A phenylalanine stands out as the only aromatic residue in this largely helical site on ferredoxin, among aliphatic and charged neighbours. The binder is a nanobody, numbered sequentially along its chain rather than by an antibody scheme.

Target sequence: MNQQYQDCLEACKKCLEACNHCFDACLSEEDVKMMADCIRSDRECADACAFAITAMQSNSPHVREICGLCAEICEACADECAKHDHDHCQHCAEACRKCAEECRKMAV

Starting binder: QVQLVESGGGLVQAGGSLRLSCAASGFTSLPLVMAWYRQAPGKEREWVAAISTDSGTTKYADSVKGRFTISRDNAKNTVYLQMNSLKPEDTAVYYCYVLDRDEYWGQGTQVTVSA

In silico complex, binder last:
Amino acid sequence: MNQQYQDCLEACKKCLEACNHCFDACLSEEDVKMMADCIRSDRECADACAFAITAMQSNSPHVREICGLCAEICEACADECAKHDHDHCQHCAEACRKCAEECRKMAV
Amino acid sequence: QVQLVESGGGLVQAGGSLRLSCAASGFTSLPLVMAWYRQAPGKEREWVAAISTDSGTTKYADSVKGRFTISRDNAKNTVYLQMNSLKPEDTAVYYCYVLDRDEYWGQGTQVTVSA
């Protein structure tokens, strides 16, 4: 596995962990309704990252397309999470942007 | 059509118990989060409890922690709020909230706790 593959895989793993943590932490906010968009984005992004991880680890012939989709979803999640002042949202946004960056490199 | 049907409200003496139900239908998959809110007379609506549908993680407002229990039945797509050791301060209209791709609210069910 070349360095680009390993960098993308690591970024997706970190993003998956950050999105799952953020999802759970959003439930602890006093107004779950106010975090609704972040919660939805975290779930979708975590699912996309898990799919990309599996595709890379199994040498899927579709890894380019899967990472391309993952990049789009991660960027949207980063944009949504960045709107919120909570530490877990800001950490998630940073992990999602890094993941999107690496996934775009894989999709070229 | 998505529908939320709430039940279980009523009048109860302080120290008593009630169990609220909210049956959700019309979803193609399990919702992401199901929750209860309440609104007492003259106050803003406040969050009471939430449950995630995946992990079953539950969260509670400090004012109800240890007295209320949120749970769900995935097969029936129904969320419950077991309310024990009720206080007059718990008197409110209780609203079911469901998060999926969209946000949905129930019509509310009245809970009245007499001293």

All structures and binding changes here are computed predictions, not measurements.

## Variant 1

Q: Up, down or flat: how does L32->D affect predicted binding?

A: Down. L32, in CDR1, rests against the target's R40 and R43. Aspartate might seem a natural partner for arginines, but the variant finds no reliable pose. Their long stems also offer nonpolar surface, which leucine probably covers better. The starting binder remains the best design so far.

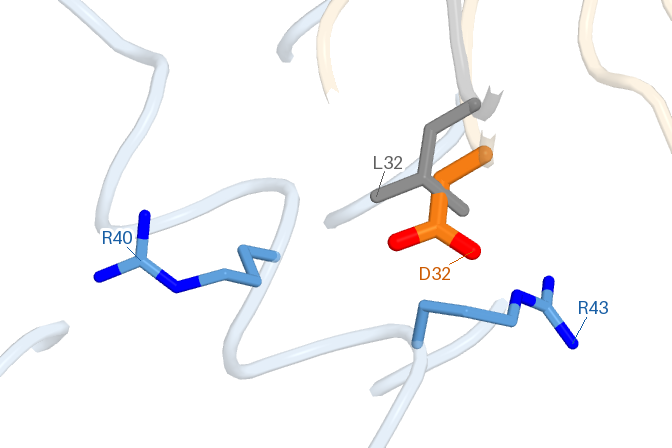
L32->D beside the target's R40 and R43, with the old side chain gray, the new one orange and target residues blue. Each close-up shows one of several predicted models, with close polar atoms joined by dashes; the text follows the consensus of the predictions, so the two can differ.

## Variant 2

Q: Is S52->Q + D54->E + Y97->L expected to enhance or reduce affinity?

A: Expected to reduce it. In CDR2, S52 touches the target's F23 and D54 forms a salt bridge with its R43, while CDR3's Y97 meets its K33. The variant's placement is uncertain, and no single mutation can be blamed.

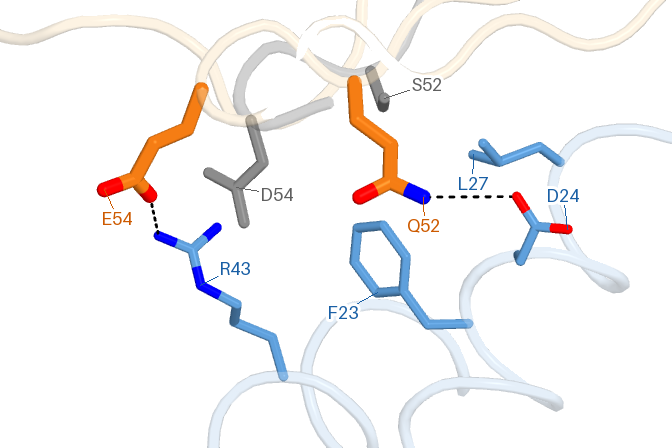
S52->Q and D54->E with the target's F23, D24, L27 and R43.

## Variant 3

Q: Does V33->F tend to improve or spoil modelled binding?

A: It spoils it badly. V33, in CDR1, sits against the target's L27, and with phenylalanine no dependable complex emerges. Both side chains are hydrophobic, so the likely problem is too little room for the ring.

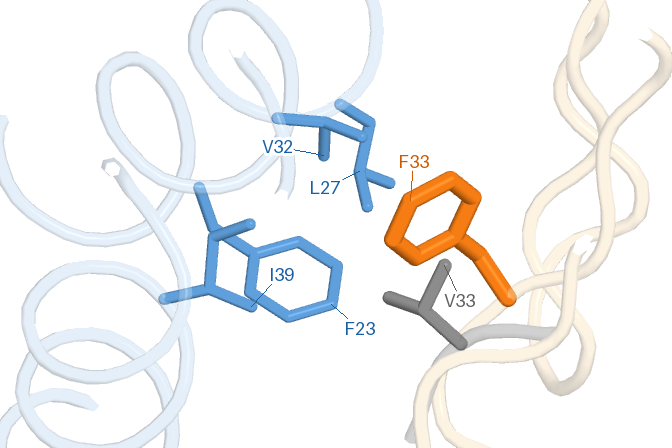
V33->F among the target's F23, L27, V32 and I39.

## Variant 4

Q: Is the K59->Y variant predicted to be the better binder?

A: No, it is comparable. CDR2's K59 forms a salt bridge with the target's D24, touches L27 and hydrogen bonds to S28. In a shifted pose, tyrosine instead hydrogen bonds to the target's N20 and R43 and lies against N20, F23 and D24. Gains and losses seem to cancel, and lysine stays.

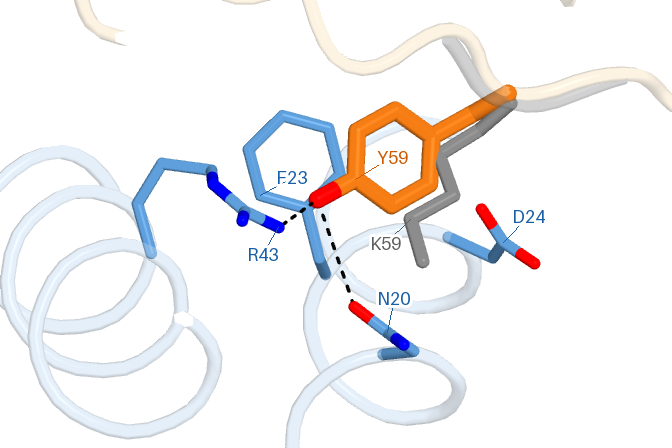
K59->Y with the target's N20, F23, D24 and R43, the old binder laid onto the new pose.

## Variant 5

Q: With D54->Y + K59->V + Y97->D, would predicted binding get stronger?

A: No, it would weaken sharply. The mutations remove the charges that pair with the target's R43 and D24, along with the ring that meets its K33. With no trustworthy pose, these losses cannot be ranked.

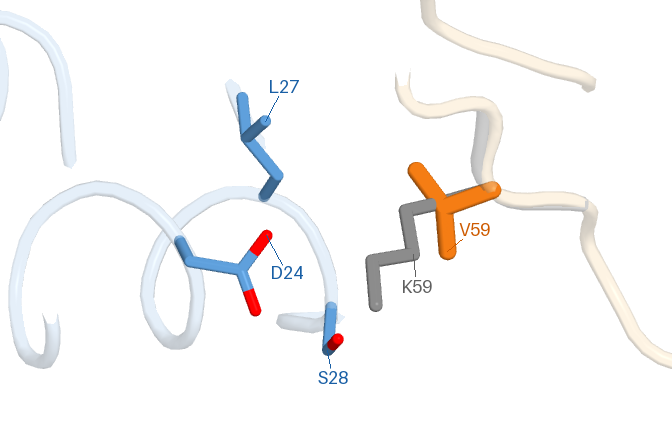
K59->V near the target's D24, L27 and S28, laid onto the earlier pose.

## Variant 6

Q: Up, down or flat: where does D54->Y + T57->Y + D100->K send predicted binding?

A: Far down. Originally D54 pairs with the target's R43, CDR2's T57 touches its L27, and CDR3's D100 only grazes its R40. The variant cannot be placed with confidence. The added rings may crowd CDR2, or lysine may repel the arginine.

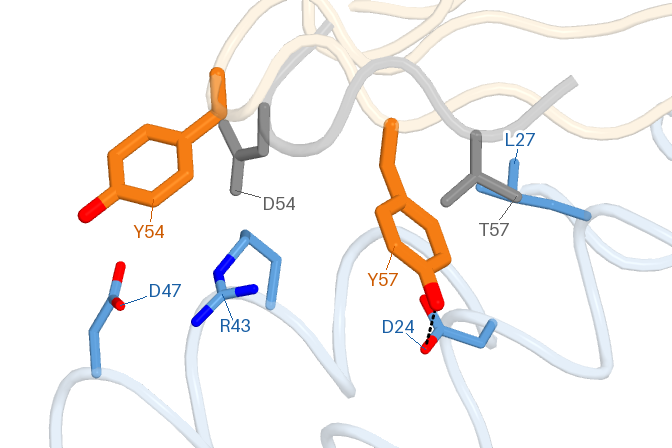
T57->Y and D54->Y near the target's D24, L27, R43 and D47.

## Variant 7

Q: Is V33->T + K59->Y + L99->S expected to enhance or reduce affinity?

A: Expected to reduce it greatly, and the pose is unresolved. K59->Y was neutral alone, so suspicion falls on the other mutations. They put polar groups where V33 meets the target's L27 and where CDR3's L99 meets its A36 and I39, probably a poor match for those nonpolar surfaces.

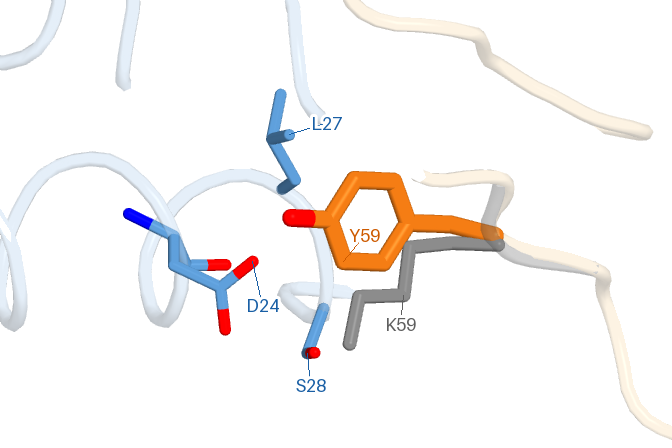
K59->Y near the target's D24, L27 and S28, laid onto the earlier pose.

## Variant 8

Q: Does D100->W tend to improve or spoil modelled binding?

A: It seems to do neither. Aspartate and tryptophan alike only brush the target's R40, suggesting that this position lies at the rim, where size and charge matter little. The starting binder is still the best design so far.

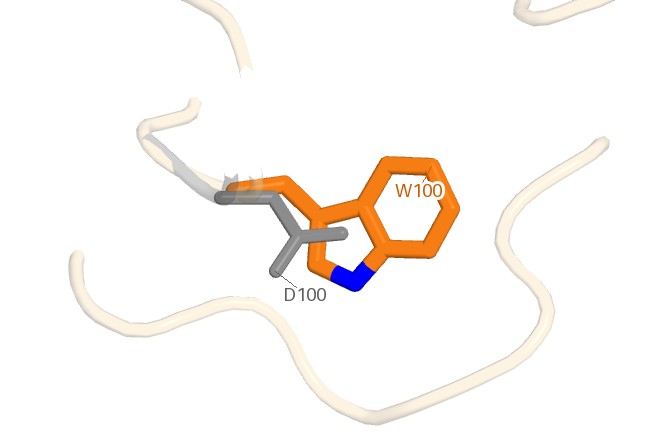
D100->W, with no target residue close enough to be drawn.

## Variant 9

Q: Is V33->H + Y97->T + L99->F predicted to make the better binder?

A: No, a much worse one. Rings replace the aliphatic side chains facing the target's L27, A36 and I39, while the tyrosine against its K33 shrinks. No convincing pose results. Crowding at binder position 33 would fit V33->F, but histidine is not tested alone.

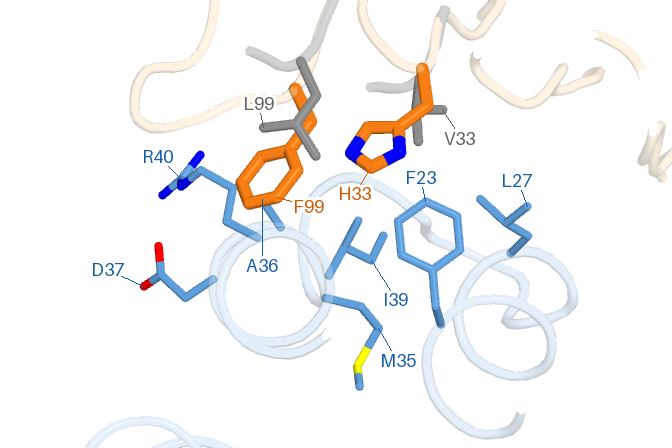
V33->H and L99->F near the target's F23, L27, A36 and I39, laid onto the earlier pose.

## Variant 10

Q: If the binder carried L32->W, would predicted binding get stronger?

A: Yes. Tryptophan keeps leucine's contacts with the target's R40 and R43 and also reaches F23 and I39. A broad ring suits both arginines and hydrophobic neighbours, which plausibly explains the gain. The pose shifts, and the binder's D54 loses its salt bridge to the target's R43. This becomes the best design so far.

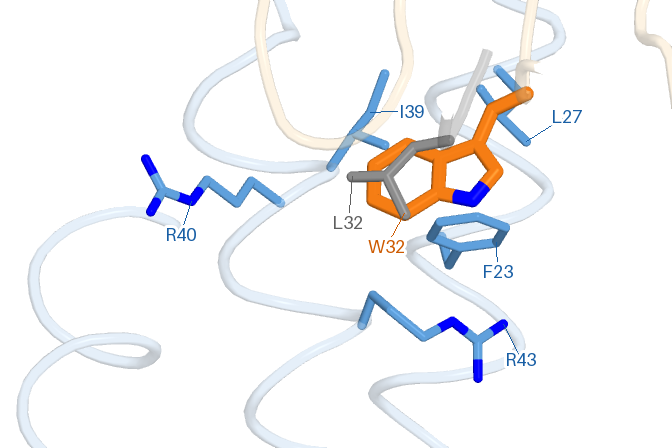
L32->W among the target's F23, L27, I39, R40 and R43.

## Variant 11

Q: Up, down or flat: what does R101->V do to predicted binding?

A: Down. In the current pose, CDR3's R101 forms a salt bridge with the target's D47. Valine offers only a backbone hydrogen bond to the target's R40, and the binder's Y97 loses touch with the target's V32. The lost charge pair may explain the drop, and arginine stays.

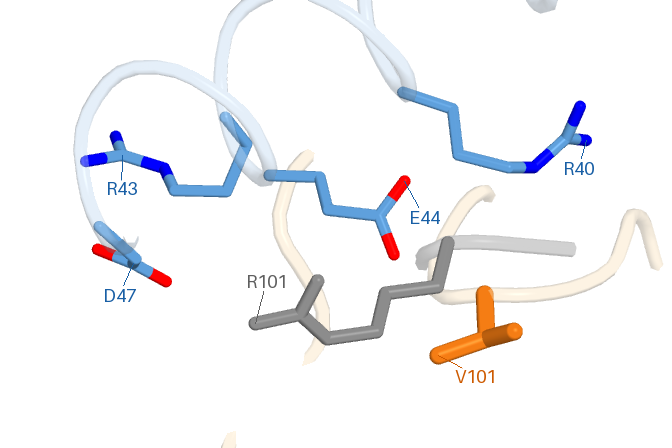
R101->V near the target's R40, R43, E44 and D47.

## Variant 12

Q: Is A50->V + K59->N + D100->A expected to enhance or reduce affinity?

A: Expected to enhance it. In CDR2, A50 has no lasting contact, whereas valine reaches the target's V32. K59 by now only skims the target's S28, whereas asparagine hydrogen bonds to the backbone of L27 and S28. A100 stays peripheral, and the binder's D54 regains its salt bridge. The mutations are carried forward together, their shares of the credit unresolved.

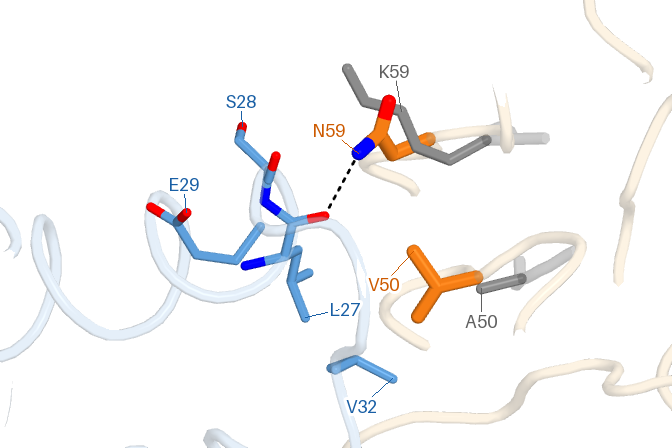
K59->N and A50->V with the target's L27, S28, E29 and V32.

## Variant 13

Q: Does S52->L tend to improve or spoil modelled binding?

A: It spoils it severely. Serine lightly touches the target's F23 and L27. Leucine presses against L27, but the binder's V33, S55 and T57 lose their respective contacts with the target's F23, D24 and L27. The extra bulk probably pushes its neighbours away from the helix.

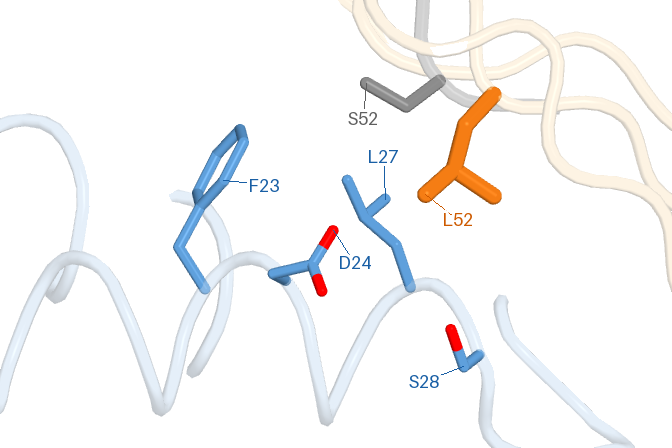
S52->L beside the target's F23, D24, L27 and S28.

## Variant 14

Q: Is the N59->K variant predicted to be the better binder?

A: No, it is worse. Restored lysine merely rests against the target's S28, without asparagine's hydrogen bonds to the backbone of L27 and S28. This reversal isolates position 59 and suggests that the short amide suits the present pose better, so asparagine stays.

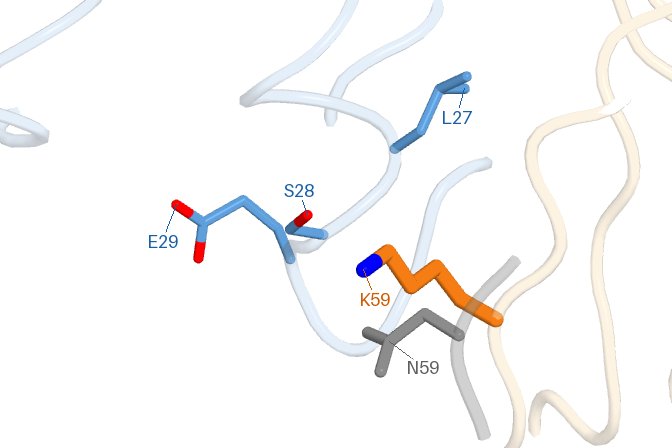
N59->K near the target's L27, S28 and E29.

## Variant 15

Q: With W32->D + N59->K + D102->G, would predicted binding get stronger?

A: No, it would weaken greatly. D32 and K59 form salt bridges with the target's R43 and D24, but tryptophan's contacts with F23 and R40 disappear, as do asparagine's bonds to the target backbone. CDR3 position 102 remains marginal. The new charge pairs apparently cannot repay those losses.

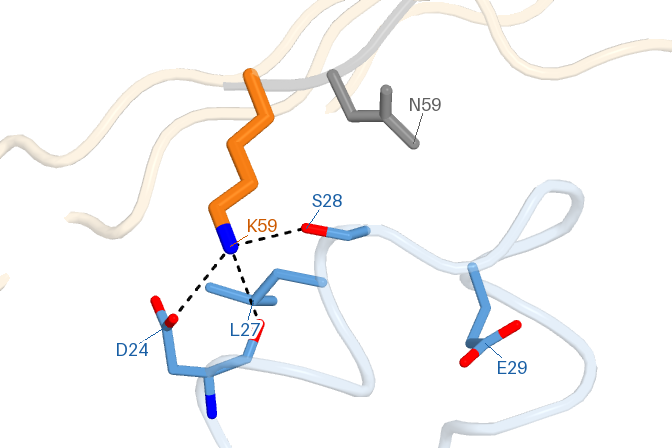
N59->K with the target's D24, L27, S28 and E29.

## Variant 16

Q: Up, down or flat: how does S52->G affect predicted binding?

A: Up. Serine brushes the target's F23 and L27, and glycine only L27. The contacts do not explain the gain, since the binder's V33 also leaves the target's F23 and D54 loses its salt bridge. Together with the leucine result, this suggests a tight spot that prefers minimal bulk. Glycine is carried forward.

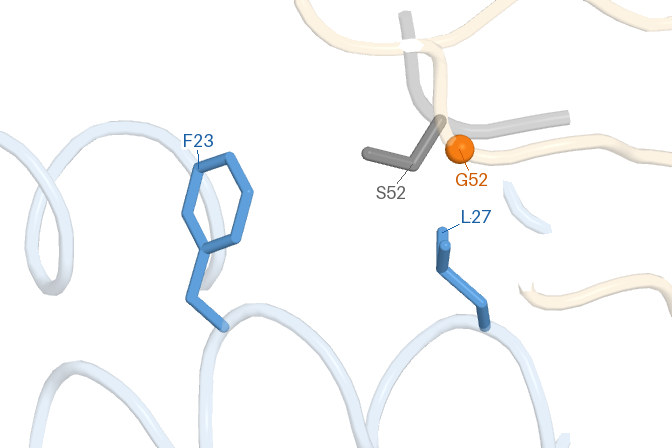
S52->G beside the target's F23 and L27.

## Variant 17

Q: Is S29->G + L99->I + D102->Y expected to enhance or reduce affinity?

A: Expected to enhance it. Isoleucine keeps leucine's contacts with the target's A36 and I39 and adds R40. The binder's E103 gains a salt bridge to that arginine, though it also nears the target's like-charged D37. CDR1 position 29 makes no stable contact before or after, and position 102 still only grazes R40. The mutations are all kept, though none is isolated.

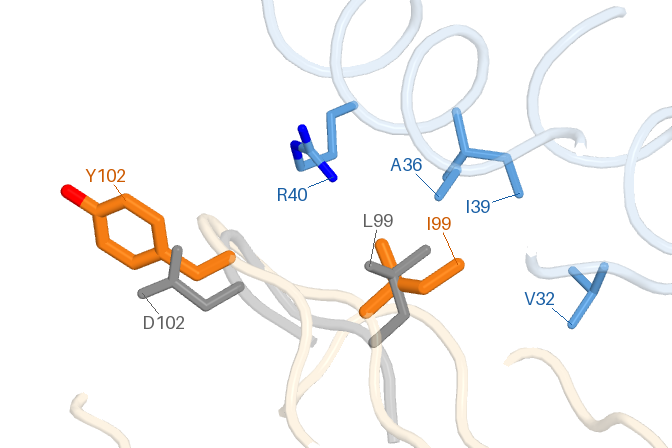
L99->I and D102->Y near the target's V32, A36, I39 and R40.

## What this target wants

Variant 17 is the best design overall, with a confidently modelled interface and far better predicted binding than the start. It carries S29->G + L32->W + A50->V + S52->G + K59->N + L99->I + D100->A + D102->Y.

Final binder: QVQLVESGGGLVQAGGSLRLSCAASGFTGLPWVMAWYRQAPGKEREWVAVIGTDSGTTNYADSVKGRFTISRDNAKNTVYLQMNSLKPEDTAVYYCYVIARYEYWGQGTQVTVSA

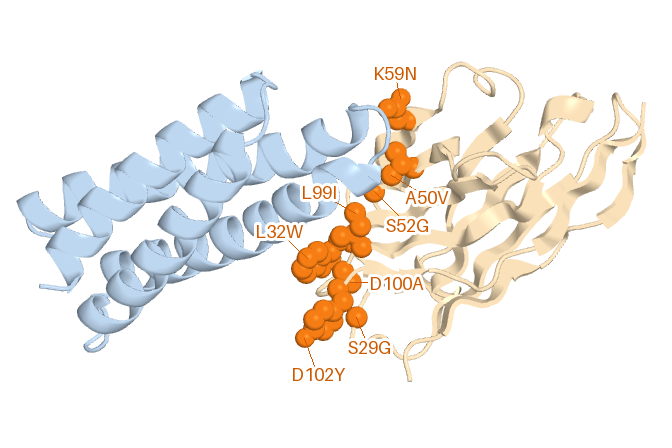
The final complex, with the target pale blue, the binder pale orange and side chains that differ from the start as orange spheres.

The predictions favor a broad aromatic at binder position 32, spanning the target's F23, R40 and R43. They also favor compact aliphatic side chains over the target's L27, V32, A36 and I39, supplied by the binder's V33, V50 and I99, though the last two arrive only in combinations. Position 52 does best as glycine, and position 59 as asparagine bonding to the target backbone. Arginine is preferred to valine at 101.

Around this core, the binder's Y37, W47, Y97, E103 and W105 meet the target's stretch from E30 to R40, while S55 and T57 hydrogen bond to its D24. None of these is tested alone.

The predictions disfavor aspartate at binder position 32, a ring at 33 and bulk at 52. They also argue against trading close packing and backbone hydrogen bonds for salt bridges, however inviting the target's charges look.